Tuning a minibinder against a plasmid maintenance system killer protein

The target was a bacterial plasmid maintenance system killer protein. Its binding site ran along a helix of charged and hydrophobic side chains, with a second helix on one side and a proline-containing stretch on the other.

Target sequence: MTIRGFAREEVRRFFEAGAVPRRAGWASAAGVVARKLDLLDYAHALADLRSPPGNRLERMKGNLRGMHSIRVNDQWRVVFRWTEAGPVEVDVVDYH

Starting minibinder, 80 residues: DPEVRRYRLRLERLAAAADEVGGEDADDDSEDFLPYYREIKRWLEENPDASAEELAAAFKSFVQGMFQHRKNVEAARRRR

Structure prediction before any mutation:
Amino acid sequence: MTIRGFAREEVRRFFEAGAVPRRAGWASAAGVVARKLDLLDYAHALADLRSPPGNRLERMKGNLRGMHSIRVNDQWRVVFRWTEAGPVEVDVVDYH
Amino acid sequence: DPEVRRYRLRLERLAAAADEVGGEDADDDSEDFLPYYREIKRWLEENPDASAEELAAAFKSFVQGMFQHRKNVEAARRRR
């Protein structure tokens, strides 16, 4: 299921064109972010994202209720809303 | 062709992970997928002039294999 939408344009540009945002806090982890976005883009079902196990697939709570995340590192996660048409509201967030 | 650039970039990003295993930025995912990252790197070196169709097919084939590998490992772990 391909990614259907991004919450933040800088993430969309990075995924689609490779432009690392100059002031993004996750720029040093950009390689990992790219790989996680590729896994998200290709996943056929939410459960596919438990692979690899380091994704630490998690259902979000609070103001992100209805969303999920997969781990980039100890500080950063890729968050998204899973829909039948594919992931939407994709973003990279600080989660320490 | 934007599709050629996109799939080449995505394959290059996956291949770069082959060089990151053992580094500070390596995540615990790298060991599970290291053989796939190495094979992607080798494929790119062997196919410098790959067409958009070849790049897209390679990307889909490698990523599908990575997901299937994970499913096989999970099943084996449950049998232990």
């Amino acid at each position: 299921m391909t990614i259907r939408g991004f919450a933040r344009e800088e993430v969309r540009r990075f995924f689609e064109a490779g432009a690392v945002p100059r002031r993004a806090g996750w720029a040093s982890a950009a390689g990992v972010v790219a790989r996680k976005l590729d896994l998200l883009d290709y996943a056929h079902a939410l459960a596919d994202l438990r692979s690899p196990p380091g994704n630490r697939l998690e259902r979000m709570k609070g103001n992100l209720r209805g969303m999920h995340s997969i781990r980039v590192n100890d500080q950063w996660r890729v968050v998204f809303r899973w829909t039948e048409a594919g992931p939407v509201e994709v973003d990279v967030v600080d989660y320490h | 062709d934007p599709e050629v650039r996109r799939y080449r970039l995505r394959l290059e990003r996956l291949a770069a992970a082959a060089d990151e295993v053992g580094g500070e930025d390596a995540d615990d995912d790298s060991e599970d997928f290291l053989p796939y990252y190495r094979e992607i790197k080798r494929w790119l070196e062997e196919n410098p002039d790959a067409s958009a169709e070849e790049l897209a097919a390679a990307f889909k084939s490698f990523v599908q294999g990575m997901f299937q590998h994970r499913k096989n490992v999970e099943a084996a772990r449950r049998r232990r």

All structures and outcomes here were computed, not measured. The binder's first helix lay against target F15, R35 and D38, the acidic loop after it reached target K36 and G54, its second helix touched target R35 and P52, and its third covered target L39 and Y42. Each variant was built on and compared with the best design so far, called the reference.

The first variant was F33L+Q64R. Binder F33 had rested on target P52, and Q64 on target Y42. Compared with the reference, the variant showed essentially no change in predicted affinity. L33 made no lasting contact, R64 hydrogen-bonded to target Y42, and binder D29 lost its salt bridge to target K36. The new bond may have offset the losses. The starting design remained the reference.

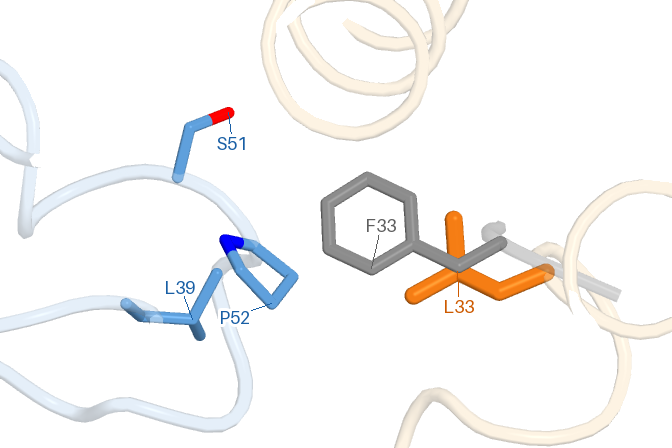
F33L near target L39, S51 and P52, with the old side chain in gray, the new one in orange and target residues in blue. In every panel, a dashed line is a polar contact in that particular model; the description keeps to bonds found in a majority of the models.

In R13Y+R70K, binder R13 had hydrogen-bonded to the backbone of target F14 and F15, while R70 had touched target S51. The modelled variant looked like neither a better nor a worse binder and was not kept. Y13 lay against target F14, G31 and A34, and K70 bonded to the backbone of target S51. Aromatic packing may have made up for the lost arginine bonds.

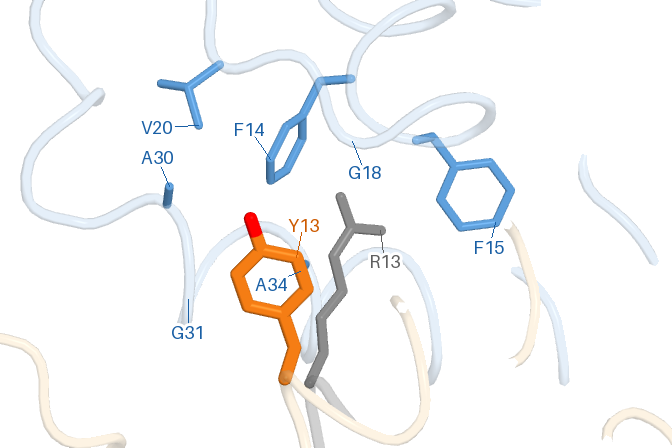
R13Y among target F14, F15, G31 and A34.

R6Y changed a first-helix arginine that had only grazed target F15, E16 and D41. It produced tighter predicted binding and became the reference. Y6 settled against target E16, binder L9 gained contact with target A17 and G18, and binder R10 with target F15, although some other contacts lapsed. The ring probably helped seat this end of the helix better than a flexible arginine had.

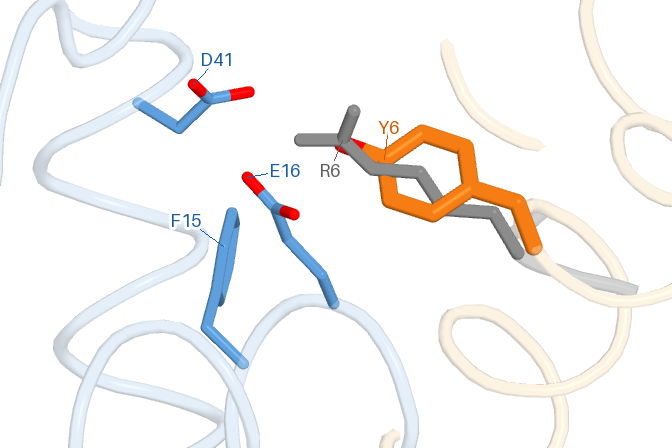
R6Y beside target F15, E16 and D41.

Next came D28E+R70A. Binder D28, in the loop, had formed a salt bridge with target R71, and binder R70 had lain across target S51, P52 and P53. Predicted binding went up sharply, and both changes were carried forward. E28 bridged to both target R56 and R71 and touched target G54, while A70 still met target S51 and P52. Glutamate's extra methylene plausibly brought the second arginine within reach, though the smaller residue at binder position 70 may also have helped.

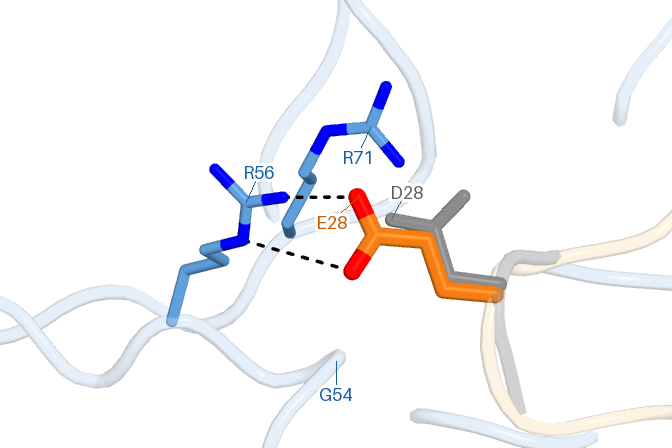
D28E with target G54, R56 and R71.

E20D+Y37D+E74S changed two partners of target R35: binder E20 had paired with its charge and Y37 had leaned against it. Binder E74 had only brushed target S51. Compared with the reference, this binder showed a large loss of predicted affinity and was dropped. It could not be placed reliably on the target, so its contacts were unknown. Shortening one partner of R35 and removing the other's ring may have undermined that patch.

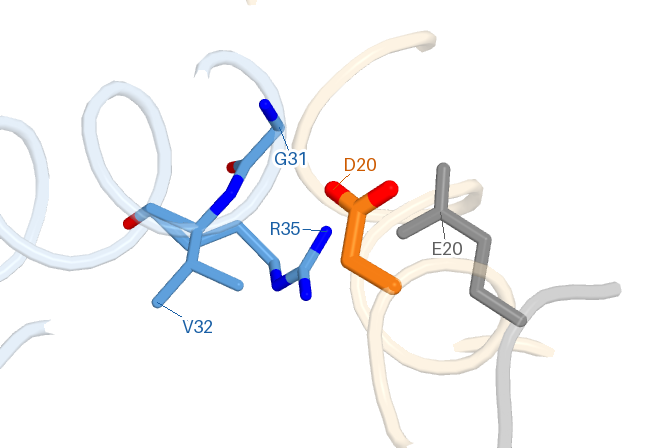
E20D near target G31, V32 and R35, with the variant laid onto the earlier design's pose.

In R10M+D27E+D29F, binder R10 had formed salt bridges with target D38 and D41, D27 had paired with target K36, and D29 had bonded to the backbone of target G54. The variant looked like a far worse binder in the prediction and was discarded. No dependable complex emerged. Methionine cannot form salt bridges and a phenyl ring cannot replace aspartate's hydrogen bond, so either change could have been responsible, as could the longer E27.

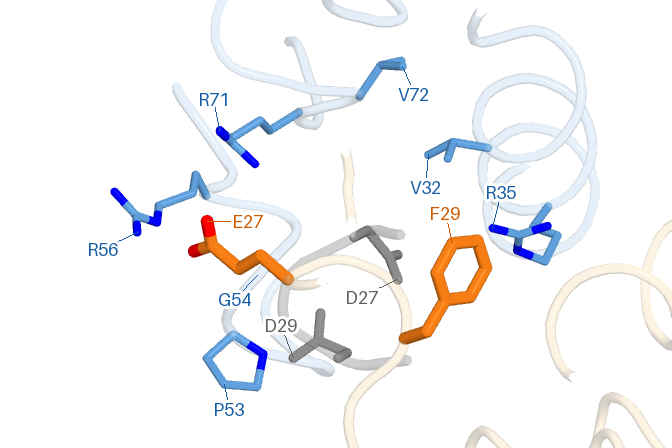
D27E and D29F near target V32, R35, G54 and R56, with the variant superimposed on the earlier design's pose.

R10W+Q64F put aromatic rings where binder R10 had met target F15, D38 and D41, and where Q64 had met target Y42. The pair produced much weaker predicted binding, and the reference stood. The binder's placement was again uncertain. Both variants lacking R10 had fared badly, suggesting that the two target acids favored a positive partner, although neither variant tested that change alone.

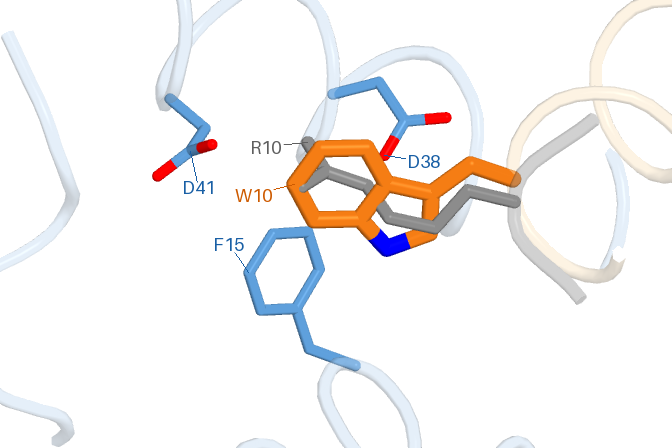
R10W with target F15, D38 and D41.

In D29W+K71E, binder D29 had touched target P52 and bonded to the G54 backbone, and binder K71 had paired with target D48. Predicted binding fell steeply, so neither change was kept. W29 lay on target L39 and P52, but binder E28 lost both salt bridges and F33 left target P52. E71 put a negative charge beside target D48. Charge repulsion and a loop displaced by the bulky ring were both likely causes.

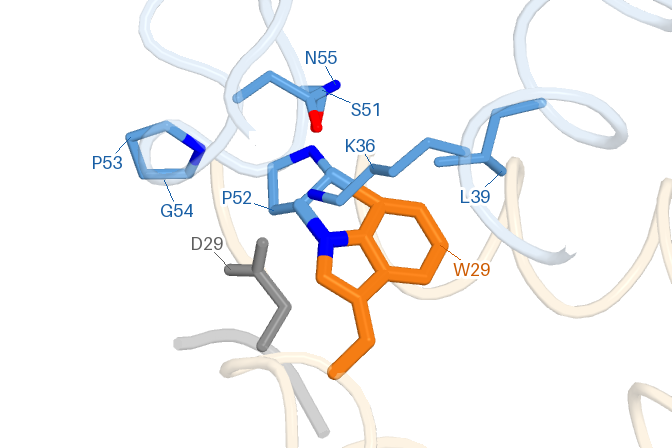
D29W among target K36, L39, P52 and G54.

D25G+F67L changed a loop aspartate that had skimmed target S28, A29, V32 and R35, and a third-helix phenylalanine that had covered target L39, Y42, A43 and D48. This binder showed a gain in predicted affinity and became the reference. The G25 backbone hydrogen-bonded to target R35, while L67 retained only target L39 and Y42. Glycine's flexibility may have let the loop approach more closely, but its effect could not be separated from that of the leucine.

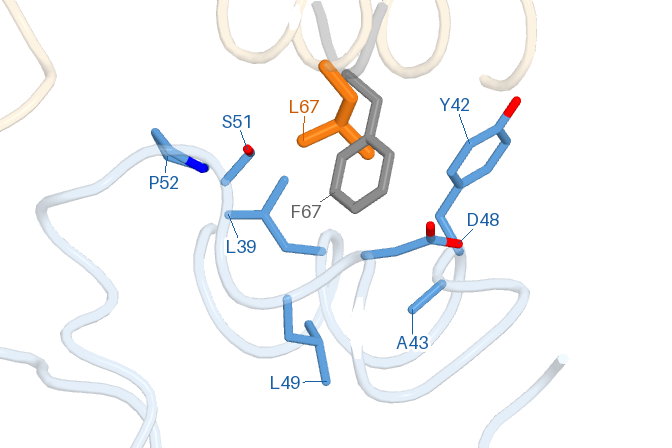
F67L against target L39, Y42, A43 and D48.

In A17M+E20L+F33N, binder A17 had sat against target R35, E20 had formed a salt bridge with the same arginine, and F33 had rested on target P52. The modelled variant looked like a much worse binder and was set aside. With no trustworthy arrangement of the complex, crowding near target R35, the lost charge and the lost ring all remained possible explanations.

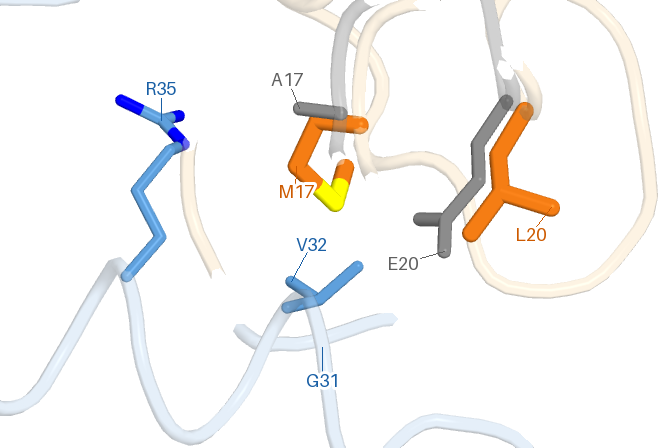
Binder changes A17M and E20L near target G31, V32 and R35.

A70R+V73I restored arginine where binder A70 had touched target P52, and enlarged a valine that had no consistent target contact. It produced far weaker predicted binding and was not retained. R70 touched target P52 and P53, I73 stayed out of the interface, and target K36 switched its salt bridge from binder D29 to D27. These contacts did not explain so large a loss, though the result fitted the earlier gain with D28E+R70A in suggesting a preference for alanine.

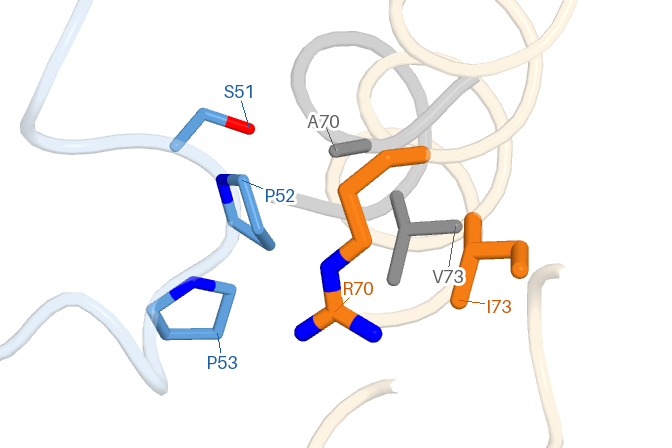
A70R and V73I with target S51, P52 and P53.

In Y6F+A26L, binder Y6 had lain on target E16, and A26 had hardly reached target V32 and R35. Predicted binding went up, making this the reference. F6 touched target F15 as well as E16, and L26 remained peripheral. Binder E24 gained a hydrogen bond to target S28 and contact with target A29, while binder E20 and D29 lost salt bridges. Either altered ring packing or a shifted loop might have accounted for the gain.

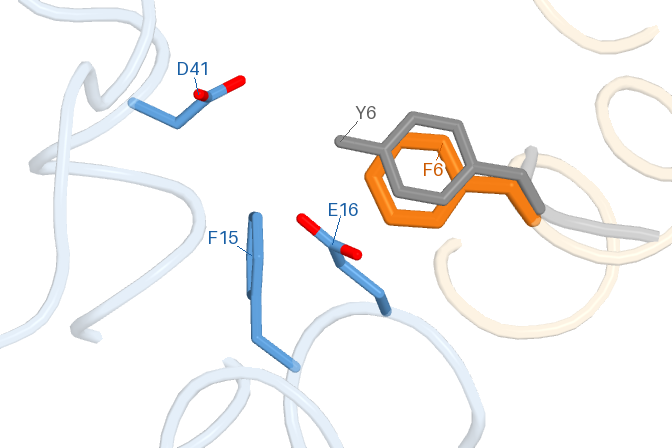
Y6F beside target F15, E16 and D41.

F6Y+D32L+F59M followed. Binder F6 had touched target F15 and E16, D32 had lacked a stable partner, and F59 had rested on target D38. Relative to the reference, the variant gained predicted affinity, and all three changes were kept. Y6 touched only target E16, L32 grazed target P52, and M59 reached both target D38 and Y42. Binder K60 also met Y42, and D29 regained its bridge to target K36. Flexible methionine may have fitted the target helix better, though no change was isolated.

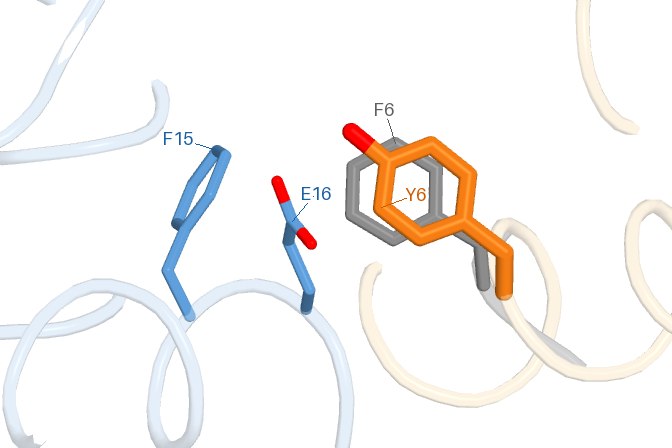
F6Y with target F15 and E16.

In R13L+A17W, binder R13 had bonded to the backbone of target F14 and F15, and binder A17 had touched target R35. The variant looked like a far worse binder when modelled and was dropped. L13 scarcely reached target A34, W17 lay on target G31 and V32, and binder G25 lost its bond to target R35. Leucine offered neither arginine's hydrogen bonds nor the packing seen with tyrosine, and tryptophan may have crowded the loop.

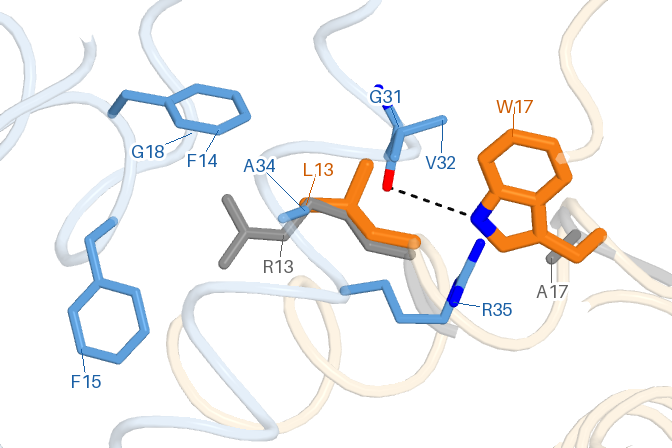
R13L and A17W among target F14, F15, G31, V32, A34 and R35.

Q64R+E74V changed a glutamine that had touched target Y42 and bonded to target H44, and a glutamate at the fringe of target S51 and P53. It left predicted binding about the same, and the reference stood. R64 bonded to the backbone of target Y42 instead of to H44, and V74 met target S51. Exchanging one hydrogen bond for another probably gained little.

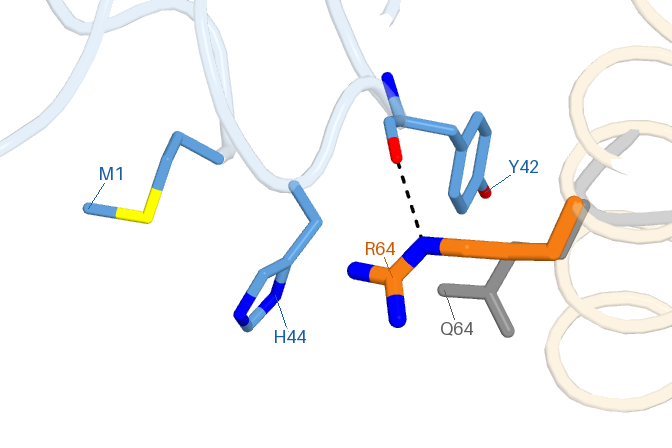
Q64R near target M1, Y42 and H44.

G25N added a side chain where the binder's backbone had bonded to target R35. Predicted binding stayed flat, and glycine was retained. N25 preserved that bond and added one to the backbone of target G31. The extra bond may only have repaid the cost of ordering a polar side chain and removing its water.

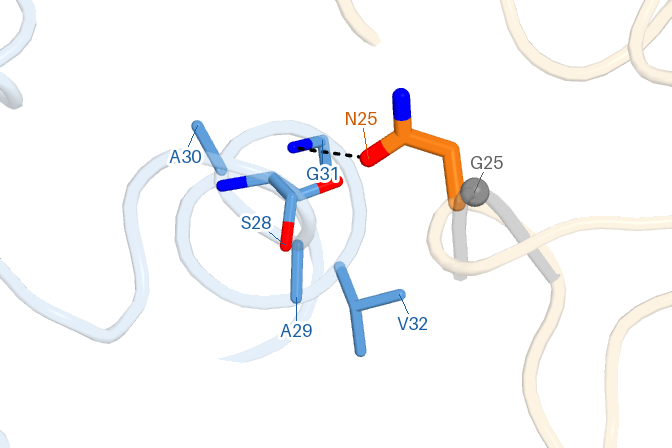
G25N beside target S28, A29, G31 and V32.

In K60Y+L67M, binder K60 had touched target Y42, and L67 both target L39 and Y42. The variant showed no appreciable change in predicted affinity and was not adopted. Y60 still met target Y42 and M67 added target A43, but binder V63 lost contact with target L39. The packing seemed to have been redistributed without improving.

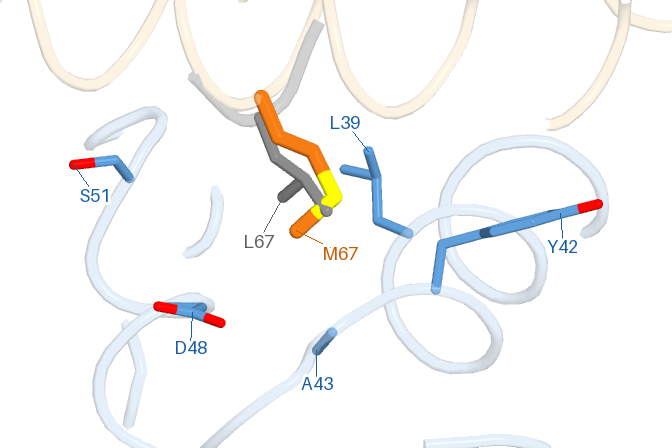
L67M against target L39, Y42 and A43.

The best design was the reference established by F6Y+D32L+F59M. It differed from the start by R6Y+D25G+A26L+D28E+D32L+F59M+F67L+R70A and was predicted to bind far better, with a confidently modelled interface.

Final sequence: DPEVRYYRLRLERLAAAADEVGGEGLDEDSELFLPYYREIKRWLEENPDASAEELAAAMKSFVQGMLQHAKNVEAARRRR

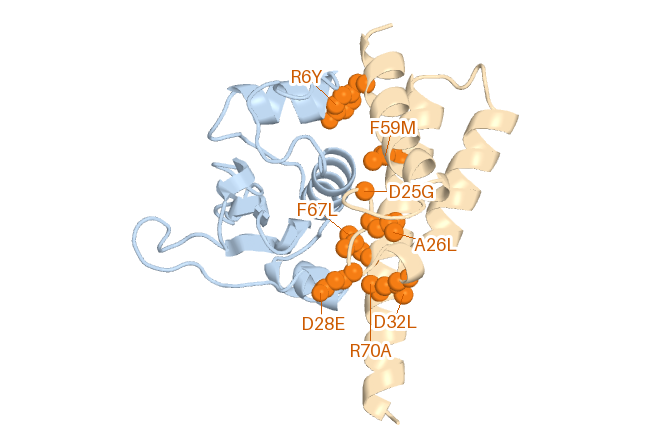
The whole final complex, with the target in pale blue, the binder in pale orange and side chains that differ from the start as orange spheres.

On the binder's first helix, the predictions favored an aromatic ring at position 6 against target E16, and arginine at 10 to pair with target D38 and D41. Position 13 suited arginine bonding to the backbone of target F14 and F15, with tyrosine apparently tolerated. Around target R35, they favored keeping binder L14, a small A17 and Y37, together with a backbone hydrogen bond from glycine or asparagine at 25. The binder's loop did best with acids facing the target's basic residues: glutamate at 28 for target R56 and R71, and aspartate at 29 for target K36 and the G54 backbone.

On the third helix, the predictions favored medium-sized hydrophobic residues at 59, 63 and 67 around target L39 and Y42, alanine at 70 beside target P52, and lysine at 71 opposite target D48. The things to avoid were inferred from combined changes, so each was less certain: removing the charge at binder position 10, putting bulky residues at 17 or 29, stripping away the partners of target R35, and placing an acid next to target D48.